# A nanobody against a methyltransferase domain-containing protein

The target, a methyltransferase domain-containing protein: MVKEHLAQNIIELYQIYAQEWIELRGKGLSEKVWLDRFLSLLPSSANILDLGCGSGQPIAAYFIAQGYQITGVDASEYMIEMARQSFPEHIWVQQDFREYFTEQKFQGVLAWDSFFHLTPDDQRKMFKRFAEYAQSGTALMFSSGPEQGEAIGSLFGEPLYHASLSVEEYQTLLQDNGFKLIKMIAEDVECTGHTIWLAQYL

The starting nanobody: EVQLQESGGGLVQAGGSLRLSCAASGSGFKIIDAGWYRQAPGKQREVVAVIIRYGGPLYVDSVKGRFTISRDNAKNTVYLQMNSLKPEDTAVYYCNVHVDEDTGKAEWGKGTLVTVSS

Modelled complex:
């Protein structure tokens, strides 16, 4: 099995199946409890970076409705065009977020259901990048797998790469890059079984 | 190699219920990821519901609250419970199942027809 090849194809897979993913994701907000925890760490009208933002629905839409300012990054042209049409007063960047370099600081950084498609090495590199987006008090939230490993799932009849680092490695990466862990729940039954990490830059 | 067989389709009145089954035959596996897809006449195949790792079940908005995807690994079977059926749910329903982490390849069933009369 060539797992690195499948990881490299993730962007193309989500571009090909962008409309199907939008329909599957819908507008329901099962993650609302966690989004509210994330928002509780931010000042009002904060700037939020959404890595792997898709069309902006439903998560960025929720943040926008709560009065926050969004910069969304997604490699899919289709997704970004939809986000720009829906929310033209916010910033939408078509780019692989592994390569999104900016001197701008954000008060919130989110990588929901996008981060675990990166290889282990790319995940490790992202923690330095999360710190580069951060200033004192910045909240970081991402979802992962519950335990270390690479796995090939299936969606839309296509192979879907996933990877996770161990709980211990994520904790070390957070600490080494200036983040204090606020809350982590593995396989949260109240959030559809997601493993969620919420941290804050100090 | 895994072979899939869907069953449970048929004709039902609007407001009724059906339970689709997708039985996986073969040896030495458990179902990891699964999905139900449908194709109405003259339309492209669309996703209906999935079980994927790291994110629980997901449903398209048109079926959310009415349909439930589940799996029973003791029986190597994936189910779609369909309640409050509407005529627009009429389609051939296909399962797609992934059982082997090494290949990343999923198998498609042959389909089962669901017809919902008004």
């Amino acid at each position: 099995m060539v797992k690195e090849h499948l990881a490299q194809n993730i962007i193309e897979l989500y571009q090909i199946y962008a409309q199907e993913w939008i329909e599957l994701r819908g507008k329901g907000l099962s993650e609302k409890v966690w989004l509210d925890r994330f928002l509780s760490l931010l000042p009002s009208s904060a700037n939020i970076l959404d890595l792997g933002c898709g069309s902006g629905q439903p998560i960025a839409a929720y943040f926008i409705a709560q009065g926050y300012q969004i910069t969304g990054v997604d490699a899919s042209e289709y997704m970004i065009e939809m986000a720009r049409q829906s929310f033209p007063e916010h910033i939408w960047v078509q780019q692989d977020f592994r390569e999104y370099f900016t001197e701008q600081k954000f008060q919130g950084v989110l990588a929901w259901d996008s981060f675990f498609h990166l290889t282990p090495d790319d995940q490790r590199k992202m923690f330095k990048r999360f710190a580069e987006y951060a200033q004192s008090g910045t909240a970081l939230m991402f979802s992962s797998g519950p335990e270390q490993g690479e796995a090939i799932g299936s969606l839309f009849g296509e192979p879907l790469y996933h990877a996770s680092l161990s709980v211990e490695e994520y904790q070390t990466l957070l600490q080494d890059n200036g983040f204090k862990l606020i809350k982590m729940i593995a396989e949260d039954v109240e959030c559809t079984g997601h493993t969620i990490w919420l941290a804050q830059y100090l | 190699e895994v072979q899939l067989q869907e069953s449970g389709g048929g004709l039902v009145q609007a407001g009724g219920s059906l339970r689709l089954s997708c039985a996986a035959s073969g040896s030495g596996f458990k179902i990891i990821d699964a999905g139900w897809y449908r194709q109405a006449p003259g339309k492209q195949r669309e996703v209906v519901a999935v079980i994927i790792r790291y994110g629980g079940p997901l449903y398209v908005d048109s079926v959310k609250g009415r349909f439930t995807i589940s799996r029973d690994n003791a029986k190597n079977t994936v189910y779609l419970q369909m309640n409050s059926l509407k005529p627009e749910d009429t389609a051939v329903y296909y399962c797609n199942v992934h059982v082997d982490e090494d290949t990343g390849k999923a198998e498609w069933g042959k389909g089962t027809l669901v017809t919902v009369s008004s």

Both chains are numbered sequentially, without an antibody numbering scheme. The nanobody's CDR1 and CDR3 meet a target strand running from A151 to L155, while CDR2 reaches F116, P146 and H162. Its framework rests on the target's F156, G157 and the helix carrying W21 and L24.

All structures and binding effects here are computed, not measured, and may be mistaken. Each mutant is compared with the template, the best design up to that point.

## CDR2 and the target strand

The first mutant is R53L+G55S. The nanobody's R53 lies against target A151 and H162, and G55 grazes T192 and H194. Binding is predicted to improve, and this becomes the template. L53 keeps the H162 contact, while S55 edges toward target D113 and F116. Nanobody I52 now meets L155, and Y54 adds S144 and S164, so the pair may help the whole loop settle.

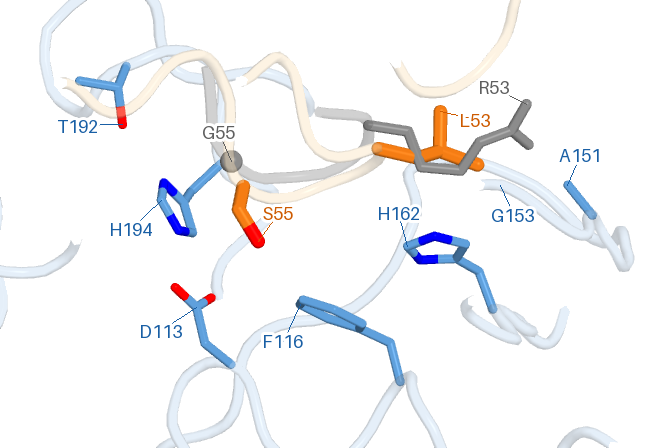
R53L+G55S near target D113, H162 and T192, with old side chains gray, new ones orange and target residues blue. The close-ups each come from a single predicted structure, whose polar contacts are dashed; some don't hold up in repeat predictions, and the text doesn't count them.

In I32V+H98A, the original I32 only brushes target A151 and I152, while H98 sits on I152 and G153 and hydrogen-bonds to the I152 backbone. Predicted binding improves over the template, and both mutations are kept. V32 rests on target A151, I152 and G153, and A98 on G153 and S154. Smaller side chains may let the strand come closer, outweighing the lost hydrogen bond.

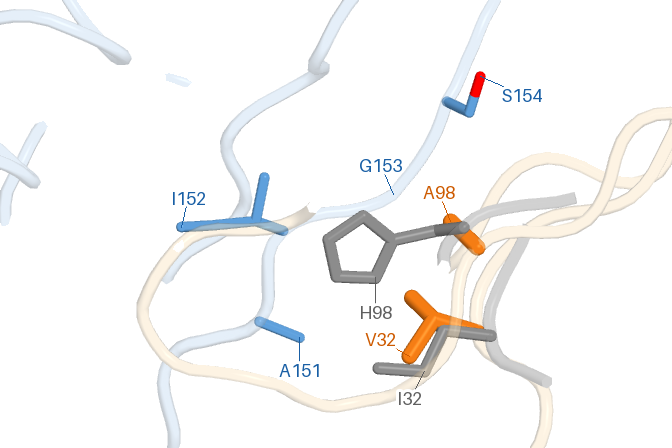
I32V+H98A beside target A151, I152, G153 and S154.

D33Q+I52V alters D33, which contacts target G153 and hydrogen-bonds to the S154 backbone, and I52, which touches W21 and L155. Here the modelled binding is weaker than the template's. Q33 preserves the aspartate's contacts, but V52 has no steady partner, and V32 leaves target A151 and G153. Shortening residue 52 plausibly costs hydrophobic packing, though Q33 may contribute.

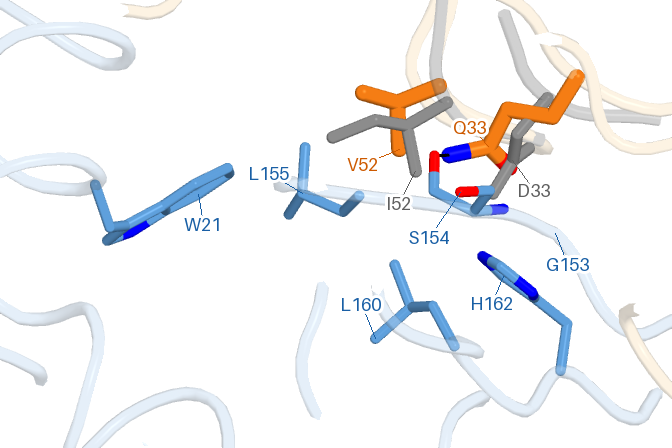
D33Q+I52V with target W21, G153, S154 and L155.

## The periphery and the strand's neighbors

K30G+K105E replaces nanobody lysines in CDR1 and CDR3, neither in steady contact with the target. All told, this mutant is expected to bind more strongly, and it becomes the template. The new residues make no steady contact either, so the interface does not explain the gain. Lower positive charge or altered loop flexibility might.

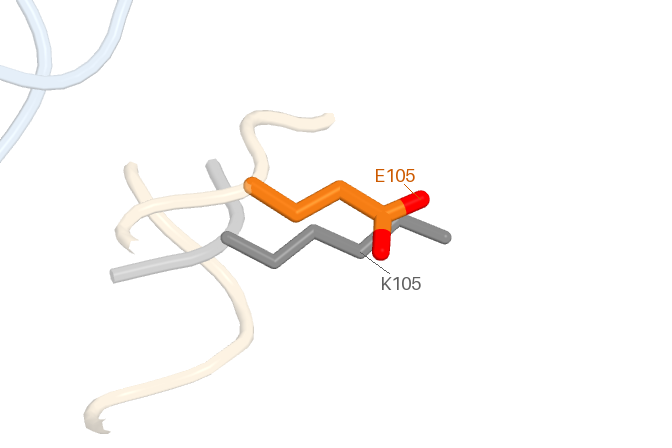
K105E, with no target residue close enough to be drawn.

In L53V+A98S, the leucine lies on target H162 and the alanine on G153. Predicted binding drops, so the template stands. Both replacements keep those partners, and CDR3 gains a backbone hydrogen bond from E101 to target I152 and a salt bridge from D102 to target K3. However, V32 loses A151 and I152, and D33 loses a hydrogen bond it makes to H162 in the template. The CDR1 contacts may matter more.

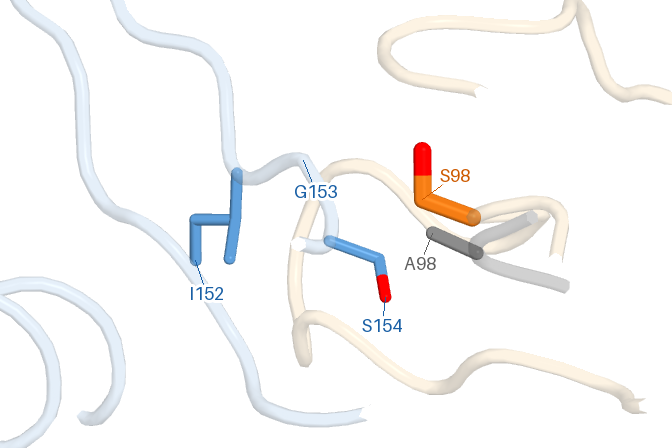
A98S beside target I152, G153 and S154.

L53E+T103L changes that same leucine on target H162, along with a threonine that skims L6, I152 and P159. Computed binding falls below the template's. E53 still touches H162 and L103 settles on I152, but the V32 contact with I152 and the D33 bond to H162 disappear. A carboxylate close to the nanobody's own D33 could be unfavorable.

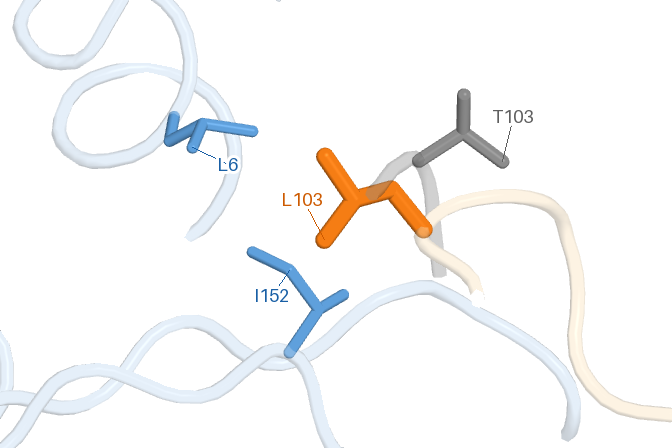
T103L near target L6 and I152.

V32Y+V97Q replaces the valine seated on target A151, I152 and G153, and another that just reaches S154. This mutant's predicted binding is weaker than the template's. Q97 remains marginal, Y32 only brushes I152, and D33 loses its bond to the S154 backbone. The ring is probably too bulky to lie against the strand.

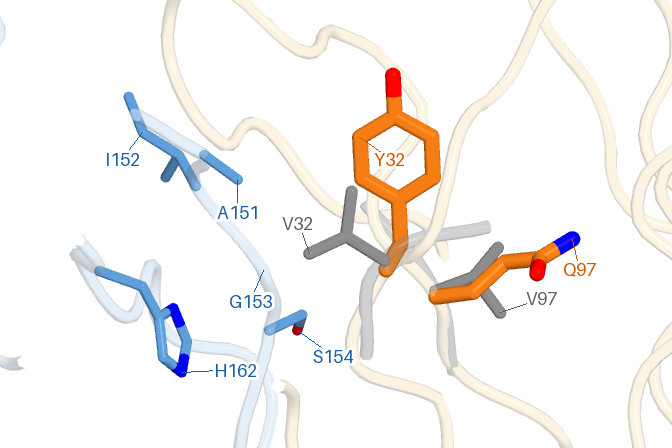
V32Y+V97Q along target A151 to S154, with H162.

## CDR2 around F116 and H162

In Y54R+P57G, the tyrosine nestles among target F116, S144, G145, P146, H162 and S164, while the proline has no steady contact. Overall, the mutant is predicted to bind much more weakly. R54 hydrogen-bonds to H162, S164 and the G149 backbone, but leaves P146, and nanobody I52 loses W21. The new bonds may not repay the loss of the ring, and glycine could also loosen the loop.

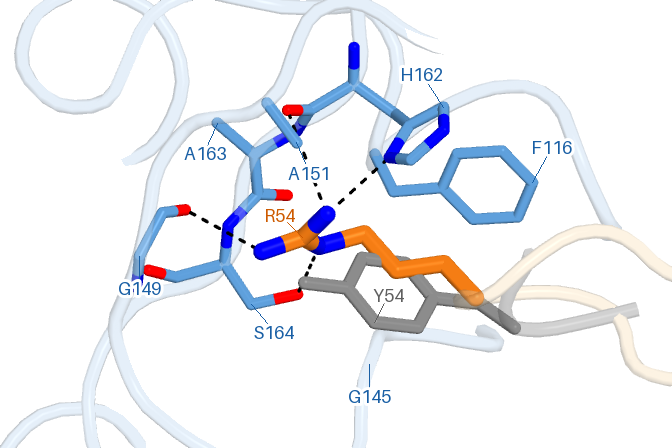
Y54R among target F116, G149, H162 and S164.

I52V+L53I changes the residue touching target W21 and L155 and its neighbor on H162. Predicted binding is sharply reduced. I53 contacts A151 and H162, but V52 merely grazes L160 and H162, and V32 slips off I152 and G153. Valine again loses the isoleucine's partners, suggesting that reach matters here.

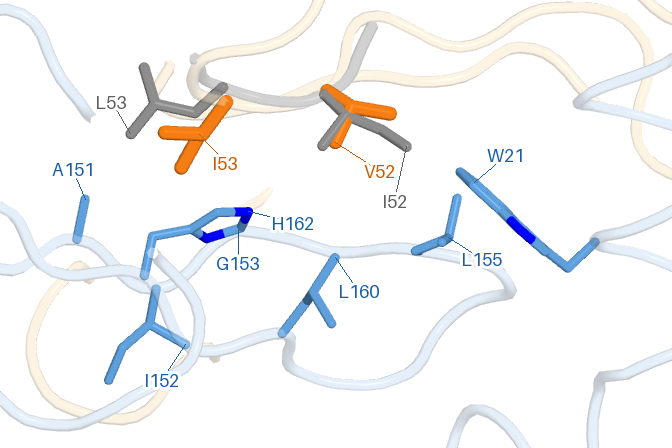
I52V+L53I with target W21, A151, L155 and H162.

Y54K+E101Q replaces the tyrosine in the target's F116 pocket and a glutamate that brushes I152. Modelled binding falls far below the template's. K54 forms a salt bridge with target E147 but retains only P146 from the pocket, and Q101 has no steady contact. Nanobody S55 also loses its template hydrogen bonds to D113 and T192. An exposed ion pair seems a poor substitute for a filled pocket.

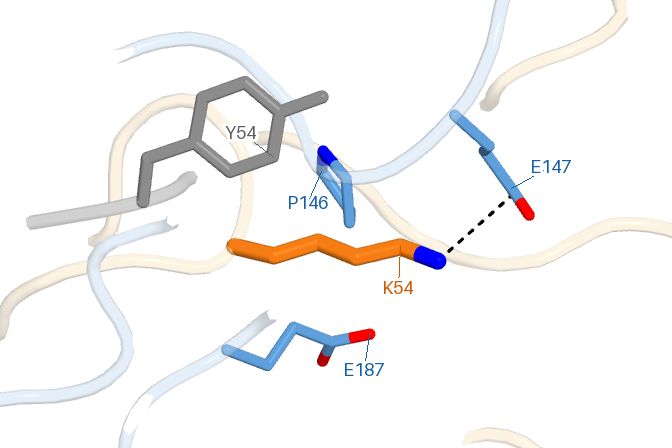
Y54K near target P146, E147 and E187, with the old binder laid onto the new pose.

Y54F+A98L removes that tyrosine's hydroxyl and enlarges the alanine on target G153. The expected binding is much weaker than the template's. F54 keeps the pocket contacts, whereas L98 shifts to I152, V32 loses A151, and D33 loses its bond to H162. Crowding at residue 98 is a likely cause, but a role for the hydroxyl cannot be excluded.

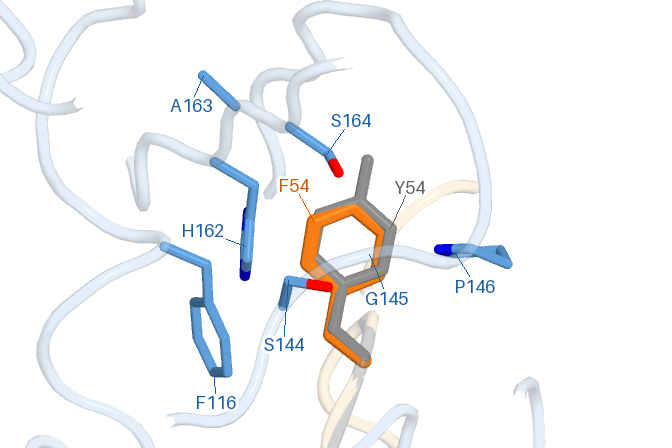
Y54F among target F116, P146, H162 and S164.

## The helix, the strand and the G157 loop

In L58M+D102W, the leucine rests on target W21 and L24, and the aspartate skims V2, L6 and I152. On balance, the mutant is predicted to bind more weakly. M58 keeps the helix contacts and W102 reaches target K3, but V32 loses I152, and the bonds from D33 to H162 and S55 to T192 vanish. Either mutation might shift the nanobody's seating.

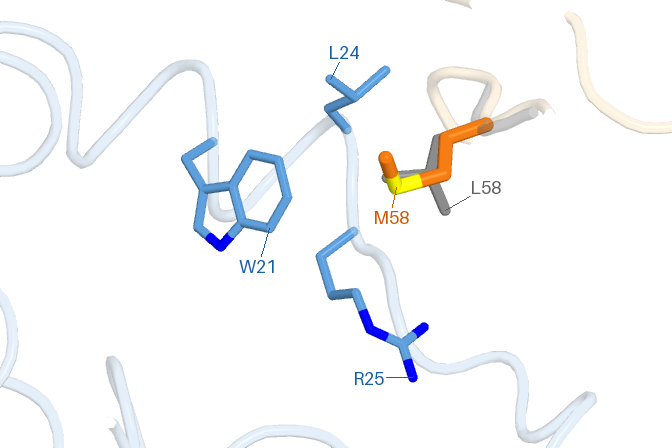
L58M against target W21, L24 and R25.

D33Q+L53T changes the aspartate bonded to target H162 and the S154 backbone, and the leucine lying on H162. Predicted binding drops steeply. T53 still touches H162, but Q33 keeps only the backbone hydrogen bond, and V32 leaves I152 and G153. The short carboxylate and the leucine may together hold CDR1 against the strand.

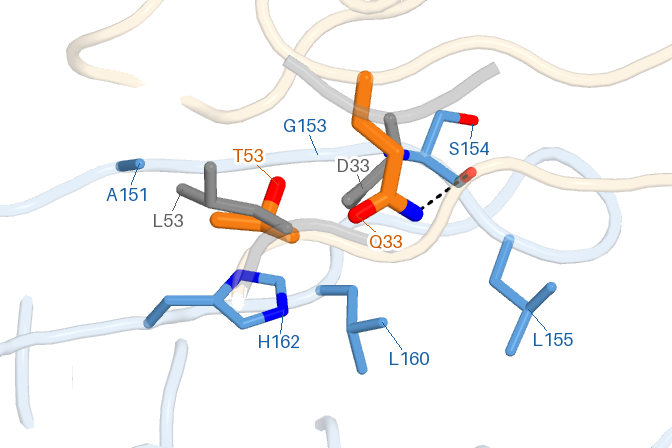
D33Q+L53T near target G153, S154 and H162.

D102T+A106M replaces the aspartate skimming target V2, L6 and I152, and an alanine resting on G157. Computed binding declines relative to the template. T102 only brushes I152, while M106 spreads over S154, G157, E158 and P159. Nanobody N96 loses its hydrogen bond to the G157 backbone, which may offset the broader packing.

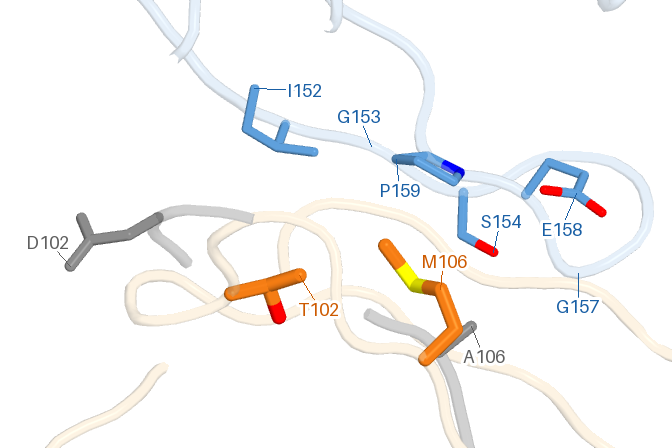
D102T+A106M with target I152, S154, G157 and P159.

L58Y+A106P changes the leucine on target W21 and L24 and the alanine on G157. Predicted binding is on par with the template's, and the template stays. Y58 adds target R25 and a hydrogen bond to D113, and P106 adds S154, E158 and P159. Lost bonds from D33 to H162, S55 to T192 and N96 to G157 may cancel those gains.

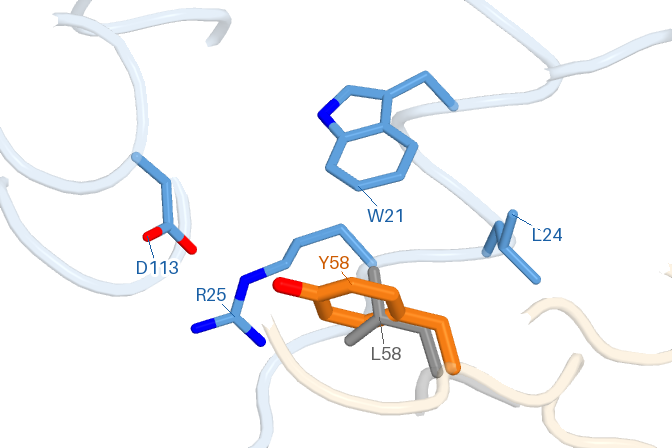
L58Y beside target W21, L24, R25 and D113.

## What this target wants

The best design carries K30G+I32V+R53L+G55S+H98A+K105E. It is predicted to bind far more strongly than the starting nanobody, and its interface is modelled with confidence.

Its sequence: EVQLQESGGGLVQAGGSLRLSCAASGSGFGIVDAGWYRQAPGKQREVVAVIILYSGPLYVDSVKGRFTISRDNAKNTVYLQMNSLKPEDTAVYYCNVAVDEDTGEAEWGKGTLVTVSS

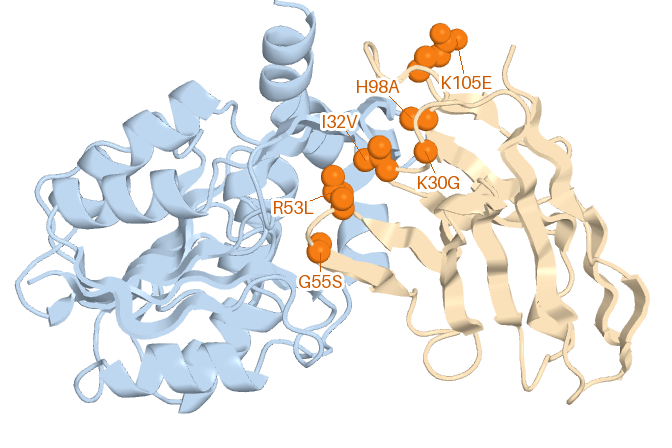
The final complex, with the target pale blue, the nanobody pale orange and side chains that differ from the start as orange spheres.

Because the mutations came in pairs, preferences at single positions remain inferences. Along the target strand at A151 to S154, the predictions favor compact nonpolar side chains, the nanobody's V32 and A98. Beside them, D33 hydrogen-bonds to target S154 and H162, and N96 to S154 and G157.

In CDR2, they favor I52 reaching target W21 and L155, L53 on H162, and the Y54 ring in the pocket by F116 and P146. The small, polar S55 bonds to target D113 and, through backbone, to T192 and H194. Nanobody V47, V50, L58 and V60 cover target L24, while Y37 and W108 meet F156 and G157. Of these, only position 58 was varied, and it appears to tolerate tyrosine.

The predictions argue against bulk at nanobody positions 32 and 98, a shorter residue at 52, glutamine at 33 and a positive charge at 54. Extra contacts at the rim bring no predicted gain when they come with the loss of these central interactions.